Q: The target is a bacterial glycine cleavage system H protein: MSNPSNLRYAPTHEWAKQDGDVVTIGVTAFAIEQLTEPTYLELPTVGAELKAGDKFGIIESYKSTSDLYSPVAGTVIERNEPLVDDGPTKRKGDPKPVNDDAFGAGWMVKIKLAPGATLEHLLTAAQYDQQLASEGH

The starting binder is a nanobody: QVQLQESGGGLVQAGGSLRLSCAASGNIGPIPYVGWYRQAPGKEREFVAAITNDGITNYADSVKGRFTISRDNAKNTVYLQMNSLKPEDTAVYYCASLFTGYWGQGTQVTVSS

Predicted complex (target, then binder):
């Protein structure tokens, strides 16, 4: 399965799934292919306010570290808690779902869209695929 | 660091045209996704248009058919051709490198009736 047609994409390899005024965010399978298997994920706290293009987190592998950028403006209302460390309980996060199911179980945060925010600036799957091809992938 | 510099703003009568330019400089290669946002007094900044390094374009519905974005990668410059201007297009127009945090200082466009 390539990049799902019902999602919108940032050129920085984040995907956005819109369900009304709630947008679910993750990274593409291509992003994970380039990073290799992630070993660590840092995400914002629930309640954080983001603008489109804000850095919202960090994803790391043994090979490299990458910043995560929000494709949309809004407020974080949910995070995929099993993926990230929980400081109070000292449970280590497990980002394996990001590797295994980037477009599904690997989702990272849900954003309540800011008033007036749209996804007009994001790429369709076809546009994202064309960007990847033009970059030699 | 990267700097984005807008030019081409000004005063124009309704129905007229302007062409904005956004020149990029600094220690980076071609900017992969460059766009224009605008902000009228008392309003939120809104998306206008964007173009990828490969020439794929996106437009806000409010400007489709009137505005055309293009780029010259050799000059690291993006252009916004604005035709059939309306008073509602009056705003400060910002060039931005989307998803990298780089913004220009803005250029004023004023459309008189």
């Amino acid at each position: 399965m390539s990049n799902p047609s019902n999602l919108r994409y940032a050129p920085t390899h984040e995907w956005a799934k819109q369900d009304g005024d709630v947008v679910t965010i993750g990274v593409t399978a291509f992003a994970i292919e380039q990073l290799t298997e992630p070993t660590y994920l840092e995400l914002p706290t629930v309640g954080a306010e983001l603008k489109a293009g804000d850095k919202f987190g960090i994803i790391e592998s043994y090979k490299s570290t990458s910043d995560l950028y929000s494709p949309v403006a809004g407020t974080v209302i949910e995070r995929n808690e099993p993926l990230v460390d929980d400081g109070p309980t000292k449970r280590k996060g497990d980002p394996k779902p990001v590797n295994d199911d980037a477009f599904g179980a690997g989702w990272m945060v849900k954003i309540k869209l800011a008033p007036g925010a749209t996804l007009e600036h994001l790429l369709t799957a076809a546009q994202y695929d064309q960007q990847l091809a033009s970059e030699g992938h | 660091q990267v700097q984005l510099q807008e030019s081409g703003g000004g005063l124009v009568q309704a129905g007229g045209s302007l062409r904005l330019s956004c020149a990029a400089s600094g220690n980076i290669g071609p900017i992969p996704y460059v766009g224009w946002y605008r902000q009228a007094p008392g309003k939120e900044r809104e998306f206008v248009a964007a173009i990828t390094n490969d020439g794929i374009t996106n437009y806000a519905d409010s400007v489709k058919g009137r505005f055309t974005i293009s780029r010259d990668n050799a000059k690291n410059t993006v252009y916004l051709q604005m035709n059939s201007l309306k008073p509602e297009d009056t705003a400060v127009y910002y060039c931005a490198s989307l998803f990298t945090g780089y913004w220009g200082q803005g250029t004023q466009v004023t459309v008189s009736s």

How does it sit?

A: Every structure and change in binding here is computed, not measured. Numbering runs sequentially along each chain, not by an antibody scheme. The binder's Y33 in CDR1 and F99 in CDR3 rest on target loops around P11 and H121. CDR2 lies along the helix bearing Q127, while framework residues F47 and D61 meet target E120. Each trial edits the best binder so far, called the parent.

Q: The first trial makes Y33->V, I56->E, T57->L and N58->T. Y33 touches target P11 and L123 and hydrogen-bonds to H121's backbone. The others meet Q127, I56 also reaching Q130. Is the interaction likely to be reinforced?

A: No, likely badly undermined, with no reliable pose. Losing the tyrosine or charging a packing position could each be responsible.

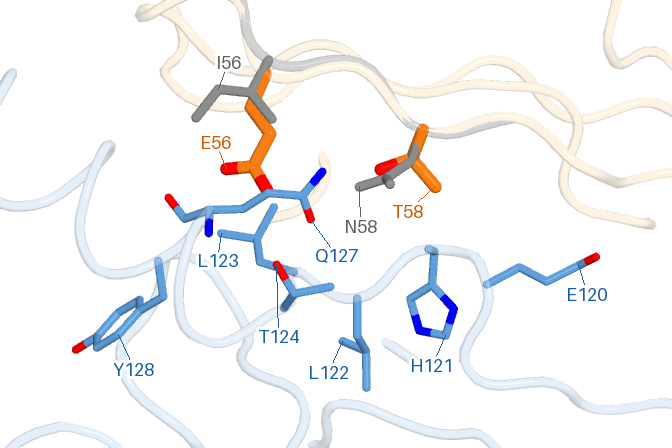
N58->T and I56->E overlaid on the parent's pose near target E120 to Q127, with old side chains gray, new ones orange and target residues blue. In every panel, a dashed line is a polar contact in that particular model; the text counts only contacts that most of the models share.

Q: Say we make G29->K, D54->G and I56->V. G29 has no lasting contact, D54 rests on target S134, and I56 on Q127 and Q130. Predicted gain, loss, or no real change?

A: A large predicted gain, and this becomes the parent. K29 stays free, G54 grazes the helix, and V56 adds target Q131. The binder's N58 trades its hydrogen bond with Q127 for the backbone of E120, H121 and L122. Smaller side chains may let CDR2 settle closer.

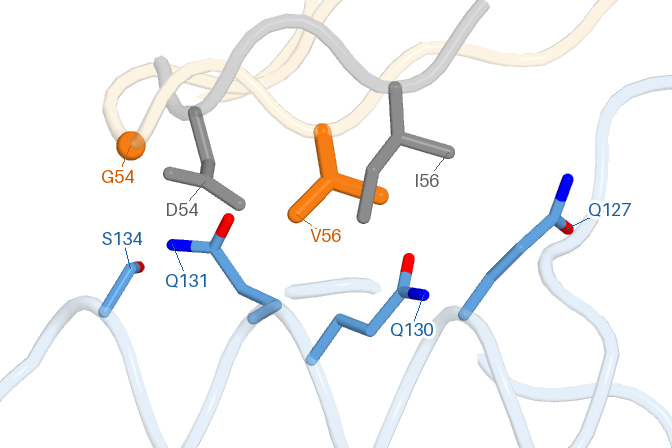
I56->V and D54->G beside target Q127, Q130, Q131 and S134.

Q: G54 grazes the helix, T57's backbone bonds to target Q127, and F99 nestles among A10, P11, G53, P71, H121 and L122. How is predicted binding affected by G54->S, T57->N and F99->V?

A: Very negatively, and no convincing pose emerges. Valine probably cannot fill the ring's space, though the other edits may contribute.

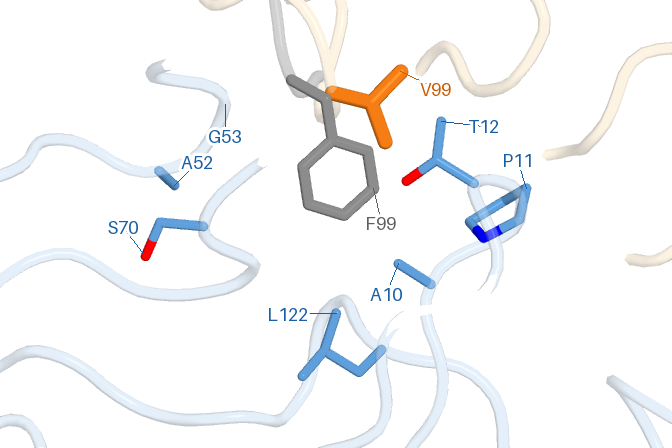
F99->V near target A10, P11, G53 and L122.

Q: P32 has no stable contact, and T57 bonds to target Q127 through its backbone. Should P32->I with T57->K hold the target more firmly than the parent does?

A: Yes, more firmly by prediction, and both carry forward. I32 reaches target P11, plausibly adding hydrophobic packing. K57 keeps the backbone bond, and the binder's N53 gains a hydrogen bond to Q131.

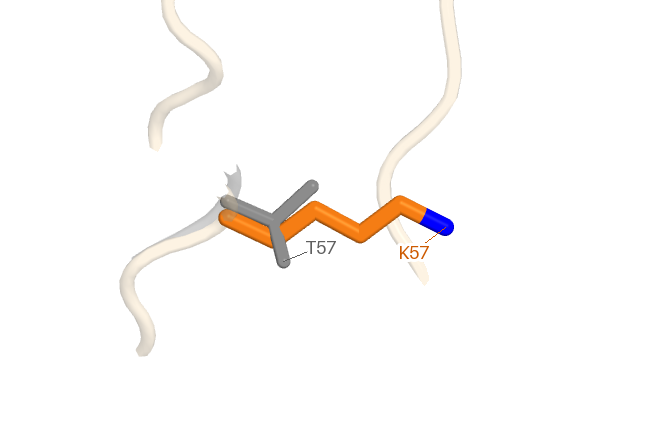
T57->K, with no target residue near enough to draw.

Q: P30 is free, K57 has that backbone bond, and L98 leans on target H121. Are P30->S, K57->T and L98->I likely to reinforce binding?

A: No, it is likely left about as is, so the parent stays. S30 is free and I98 only brushes H121. T57 keeps the bond, which needs no particular side chain.

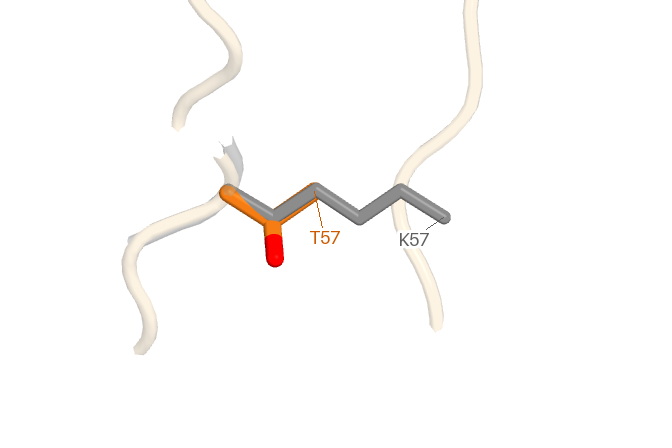
K57->T, with no target residue in drawing range.

Q: Suppose K57->T and L98->I come with Y33->F and T100->D. Y33 bonds to target H121's backbone, and T100 has no steady contact. Gain, loss, or no change expected?

A: A large predicted loss. F33 still touches P11, H121 and L123 but has no hydroxyl to bond with. Since the first two edits were just tolerated, suspicion falls on that missing bond or on D100's charge, although D100 makes no contact.

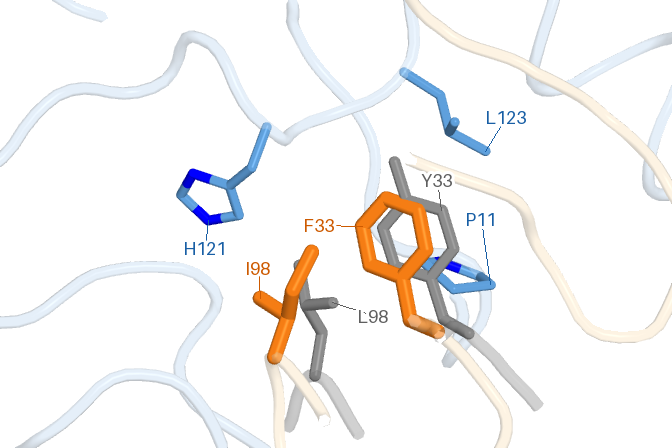
Y33->F and L98->I beside target P11, H121 and L123.

Q: I32 touches target P11, V56 the helix glutamines, and L98 H121. What do I32->S, V56->S and L98->G do to modelled binding?

A: They weaken it sharply, leaving no trustworthy pose. All remove hydrophobic surface, which probably matters.

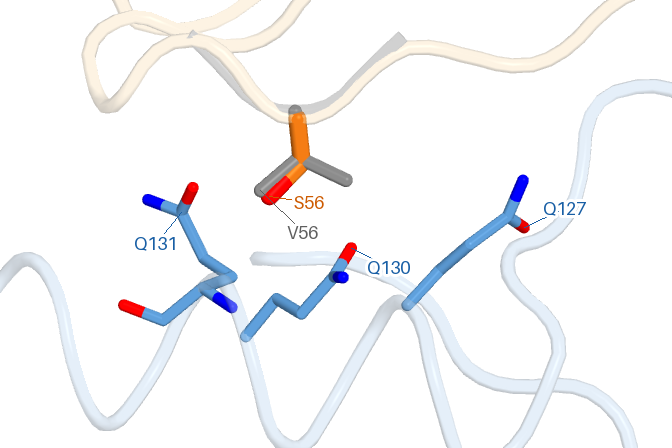
V56->S overlaid on the parent's pose by target Q127, Q130 and Q131.

Q: Take P30->S, I31->L, L98->I and T100->A, where only L98 has a steady contact, with target H121. Is the predicted hold firmer?

A: Yes, firmer, making this the parent. I98 keeps H121 and the other three remain free. The binder's F99 gains target T12 while leaving H121 and L122. These contacts don't clearly explain the improvement.

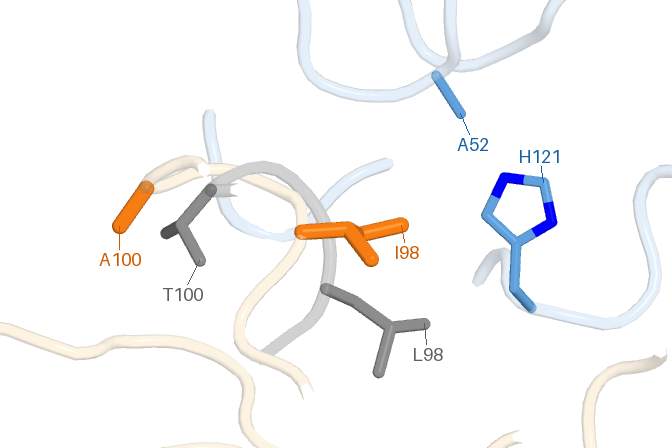
L98->I and T100->A near target A52 and H121.

Q: N58 bonds to the target backbone from E120 to L122 and rests on Q127, while I98 touches H121. Are N58->L and I98->A likely to strengthen the interaction?

A: No, likely much weakened. The pose shifts, both new residues only skim the target, and the binder's K57 and D61 lose their backbone bonds. Leucine cannot replace the amide's hydrogen bonds, a plausible cause.

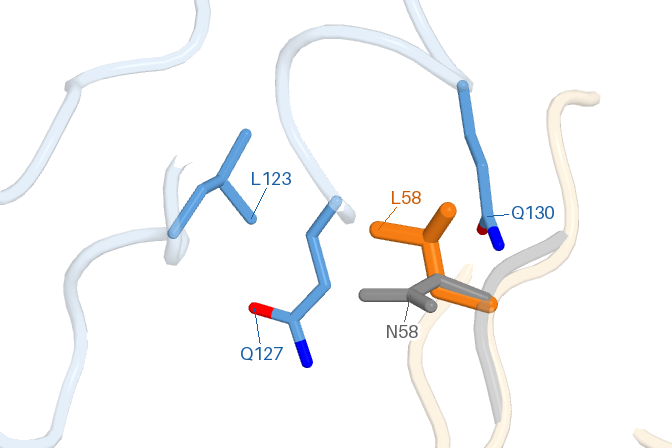
N58->L near target L123, Q127 and Q130, with the old binder overlaid on the new pose.

Q: Say we try I32->W, K57->N and F99->V. I32 touches target P11, K57 bonds to Q127, and F99 fills the pocket around P11. Which way does the prediction go?

A: Toward a large loss. W32 adds T12 and N57 keeps the backbone bond, but V99 retains only P11, and the binder's D61 loses its bond to E120. The emptied pocket seems the likeliest cause.

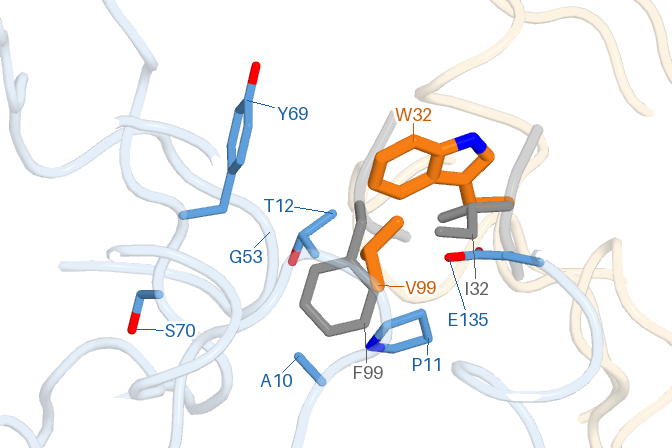
F99->V and I32->W near target A10, P11, T12 and G53.

Q: With N58 on the target's E120 to L122 backbone and I98 on H121, how do N58->Q and I98->L affect predicted binding?

A: Negatively. L98 still touches H121. Q58 bonds to L122's backbone and to Q127, but lets go of E120 and H121. The longer amide apparently fits this loop less well.

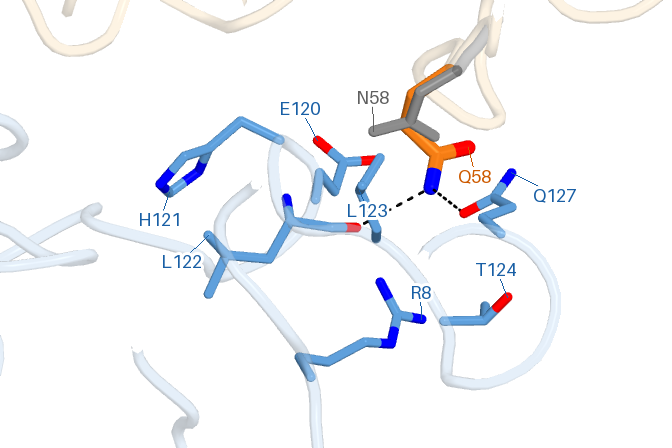
N58->Q beside target E120, H121, L122 and Q127.

Q: Would I32->P, at target P11, and N58->W, at that same backbone, be expected to grip more firmly?

A: No, far less firmly in the model. P32 still touches P11. W58 spreads over H121, L122, L123 and Q127 but bonds only to E120, and the binder's K57 and I98 lose their contacts. Bulk seems a poor substitute for hydrogen bonds.

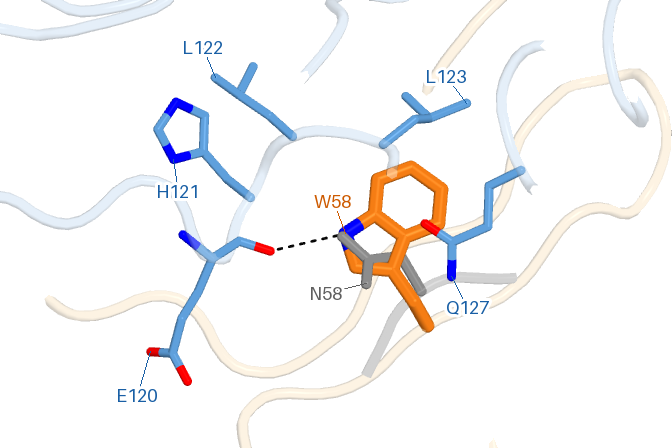
N58->W against target E120 to L123 and Q127.

Q: G54's backbone bonds to target Q131, G55 grazes it, V56 lies on the glutamines, and F99 fills its pocket. Are G54->S, G55->R, V56->F and F99->Y likely to reinforce binding?

A: No, likely severely undermined, with no dependable pose. Every edit adds size, so crowding is possible, but no single cause can be picked out.

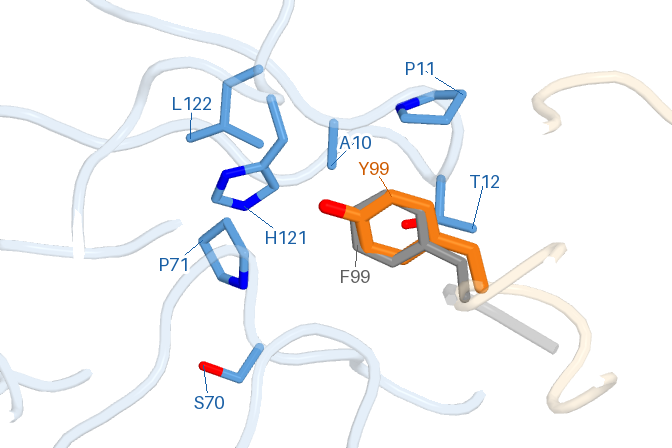
F99->Y near target A10, P11, T12 and P71.

Q: Say I32->W, at target P11, joins N58->H, at the E120 to L122 backbone. Predicted gain, loss, or neither?

A: A large predicted loss. W32 keeps P11, and H58 bonds to E120, L122 and Q127. The backbone bond to H121 disappears, as does the binder's D61 bond to E120. Histidine may mimic asparagine imperfectly, though tryptophan could share the blame.

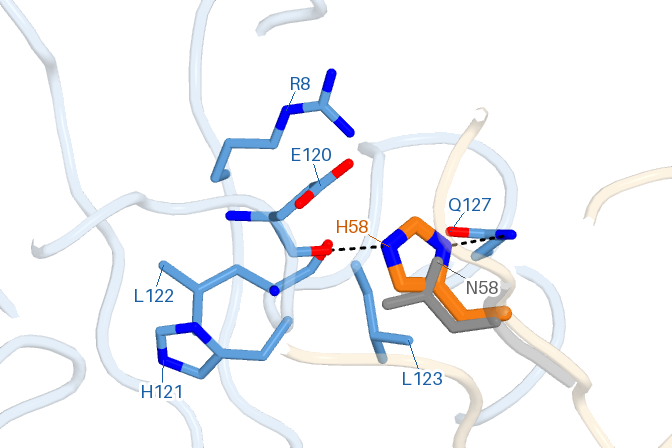
N58->H beside target E120, H121, L122 and Q127.

Q: The binder's N53 bonds to target Q131, and N58 to the loop backbone. How does modelled binding respond to N53->G and N58->F?

A: Very negatively. The new glycine only grazes Q131, and F58 packs without hydrogen bonding. The binder's K57 also loses its bond to Q127. Removing both amides probably loosens CDR2.

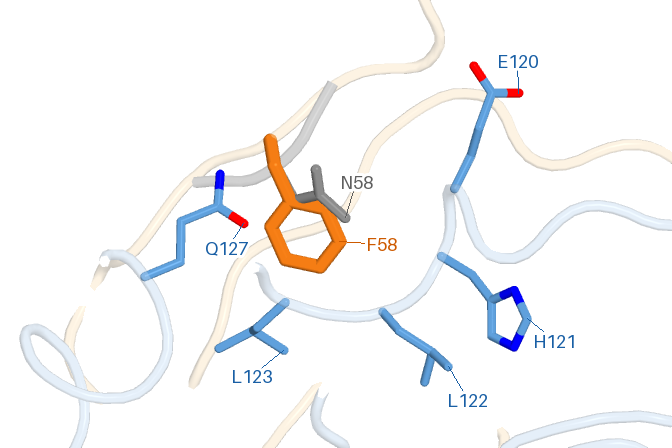
N58->F against target E120 to L123 and Q127.

Q: Consider Y33->W, N53->S, G54->I and N58->L. Y33 and N58 bond to the target's loop backbone, N53 and G54 to Q131. Is a firmer hold predicted?

A: No, a far weaker one. W33 and S53 keep their hydrogen bonds, but L58 makes none. I54 presses on the helix while the binder's V56 loses Q130 and Q131, suggesting that bulk displaces CDR2.

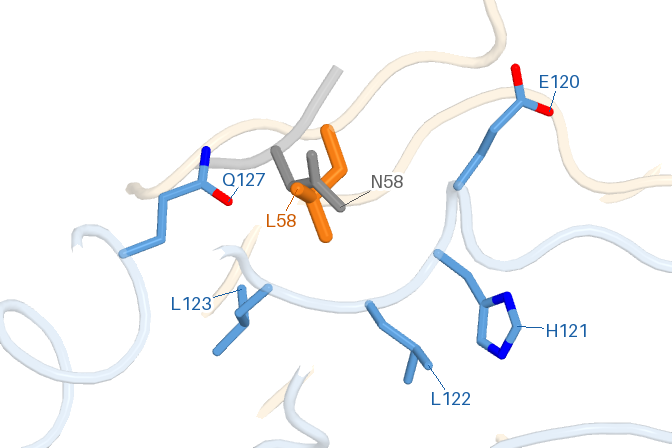
N58->L near target H121, L123 and Q127.

Q: I32 meets target P11, V56 the glutamines, and N58 the loop backbone. Are I32->M, V56->T and N58->D likely to reinforce the interaction?

A: No, likely greatly undermined, and the pose is uncertain. Aspartate cannot donate hydrogen bonds as asparagine does and would bring negative charge near target E120, though the other edits may matter too.

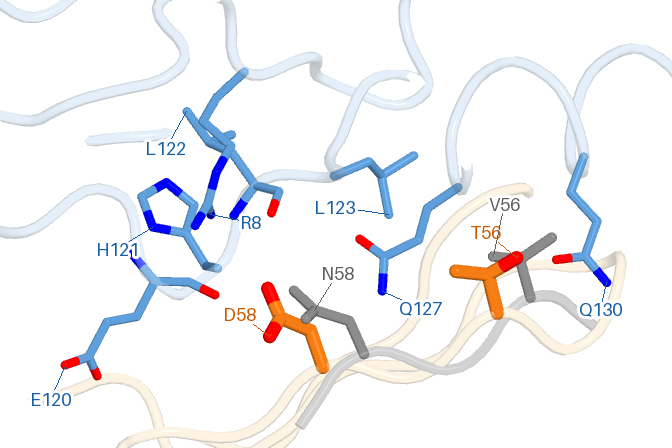
N58->D and V56->T near target E120 to L123, Q127 and Q130.

Q: Suppose we make Y33->P and G54->N. Y33 touches target P11 and L123 and bonds to H121, while G54 bonds to Q131. Gain, loss, or no change expected?

A: A large predicted loss. N54 bonds to S134, but P33 keeps only P11, and the binder's N58 and I98 lose their links to H121. The tyrosine may support that whole patch.

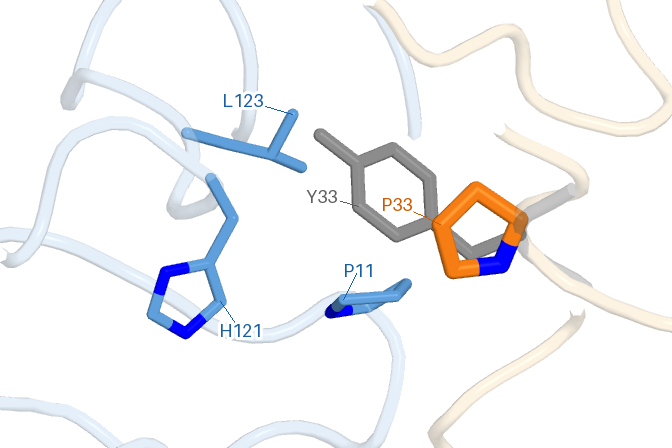
Y33->P beside target P11, H121 and L123.

Q: Which design is best overall?

A: The eighth trial's, with a confidently modelled interface and predicted binding far better than the start. It carries G29->K, P30->S, I31->L, P32->I, D54->G, I56->V, T57->K, L98->I and T100->A: QVQLQESGGGLVQAGGSLRLSCAASGNIKSLIYVGWYRQAPGKEREFVAAITNGGVKNYADSVKGRFTISRDNAKNTVYLQMNSLKPEDTAVYYCASIFAGYWGQGTQVTVSS

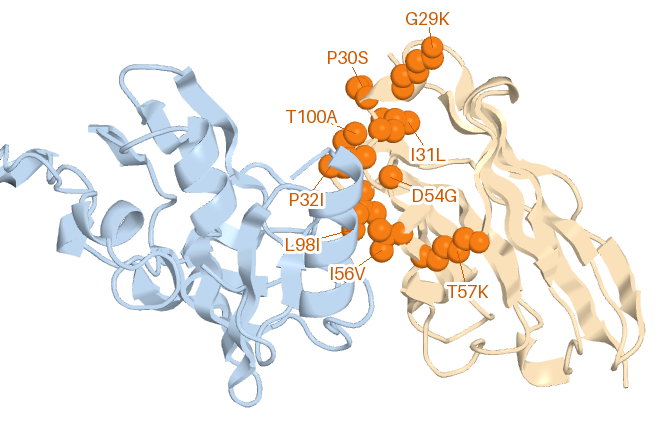
The final complex, with the target pale blue, the binder pale orange and side chains that differ from the start as orange spheres.

Q: What does this target want from a binder?

A: The predictions favor asparagine at binder position 58, bonding to the target's E120 to L122 backbone, tyrosine at 33, bonding to H121's backbone, and phenylalanine at 99, filling the pocket by P11. Every variant replacing one of these fares worse, although always alongside other edits.

They also favor a compact CDR2 against the target helix, with G54, V56 and a hydrogen bond from N53 to Q131. Medium hydrophobic side chains suit 32 and 98, against target P11 and H121, while 57 works through its backbone and accepts lysine or threonine. They disfavor bulk at 54, polar residues at 56, and trading the hydrogen bonds at 33 or 58 for packing alone.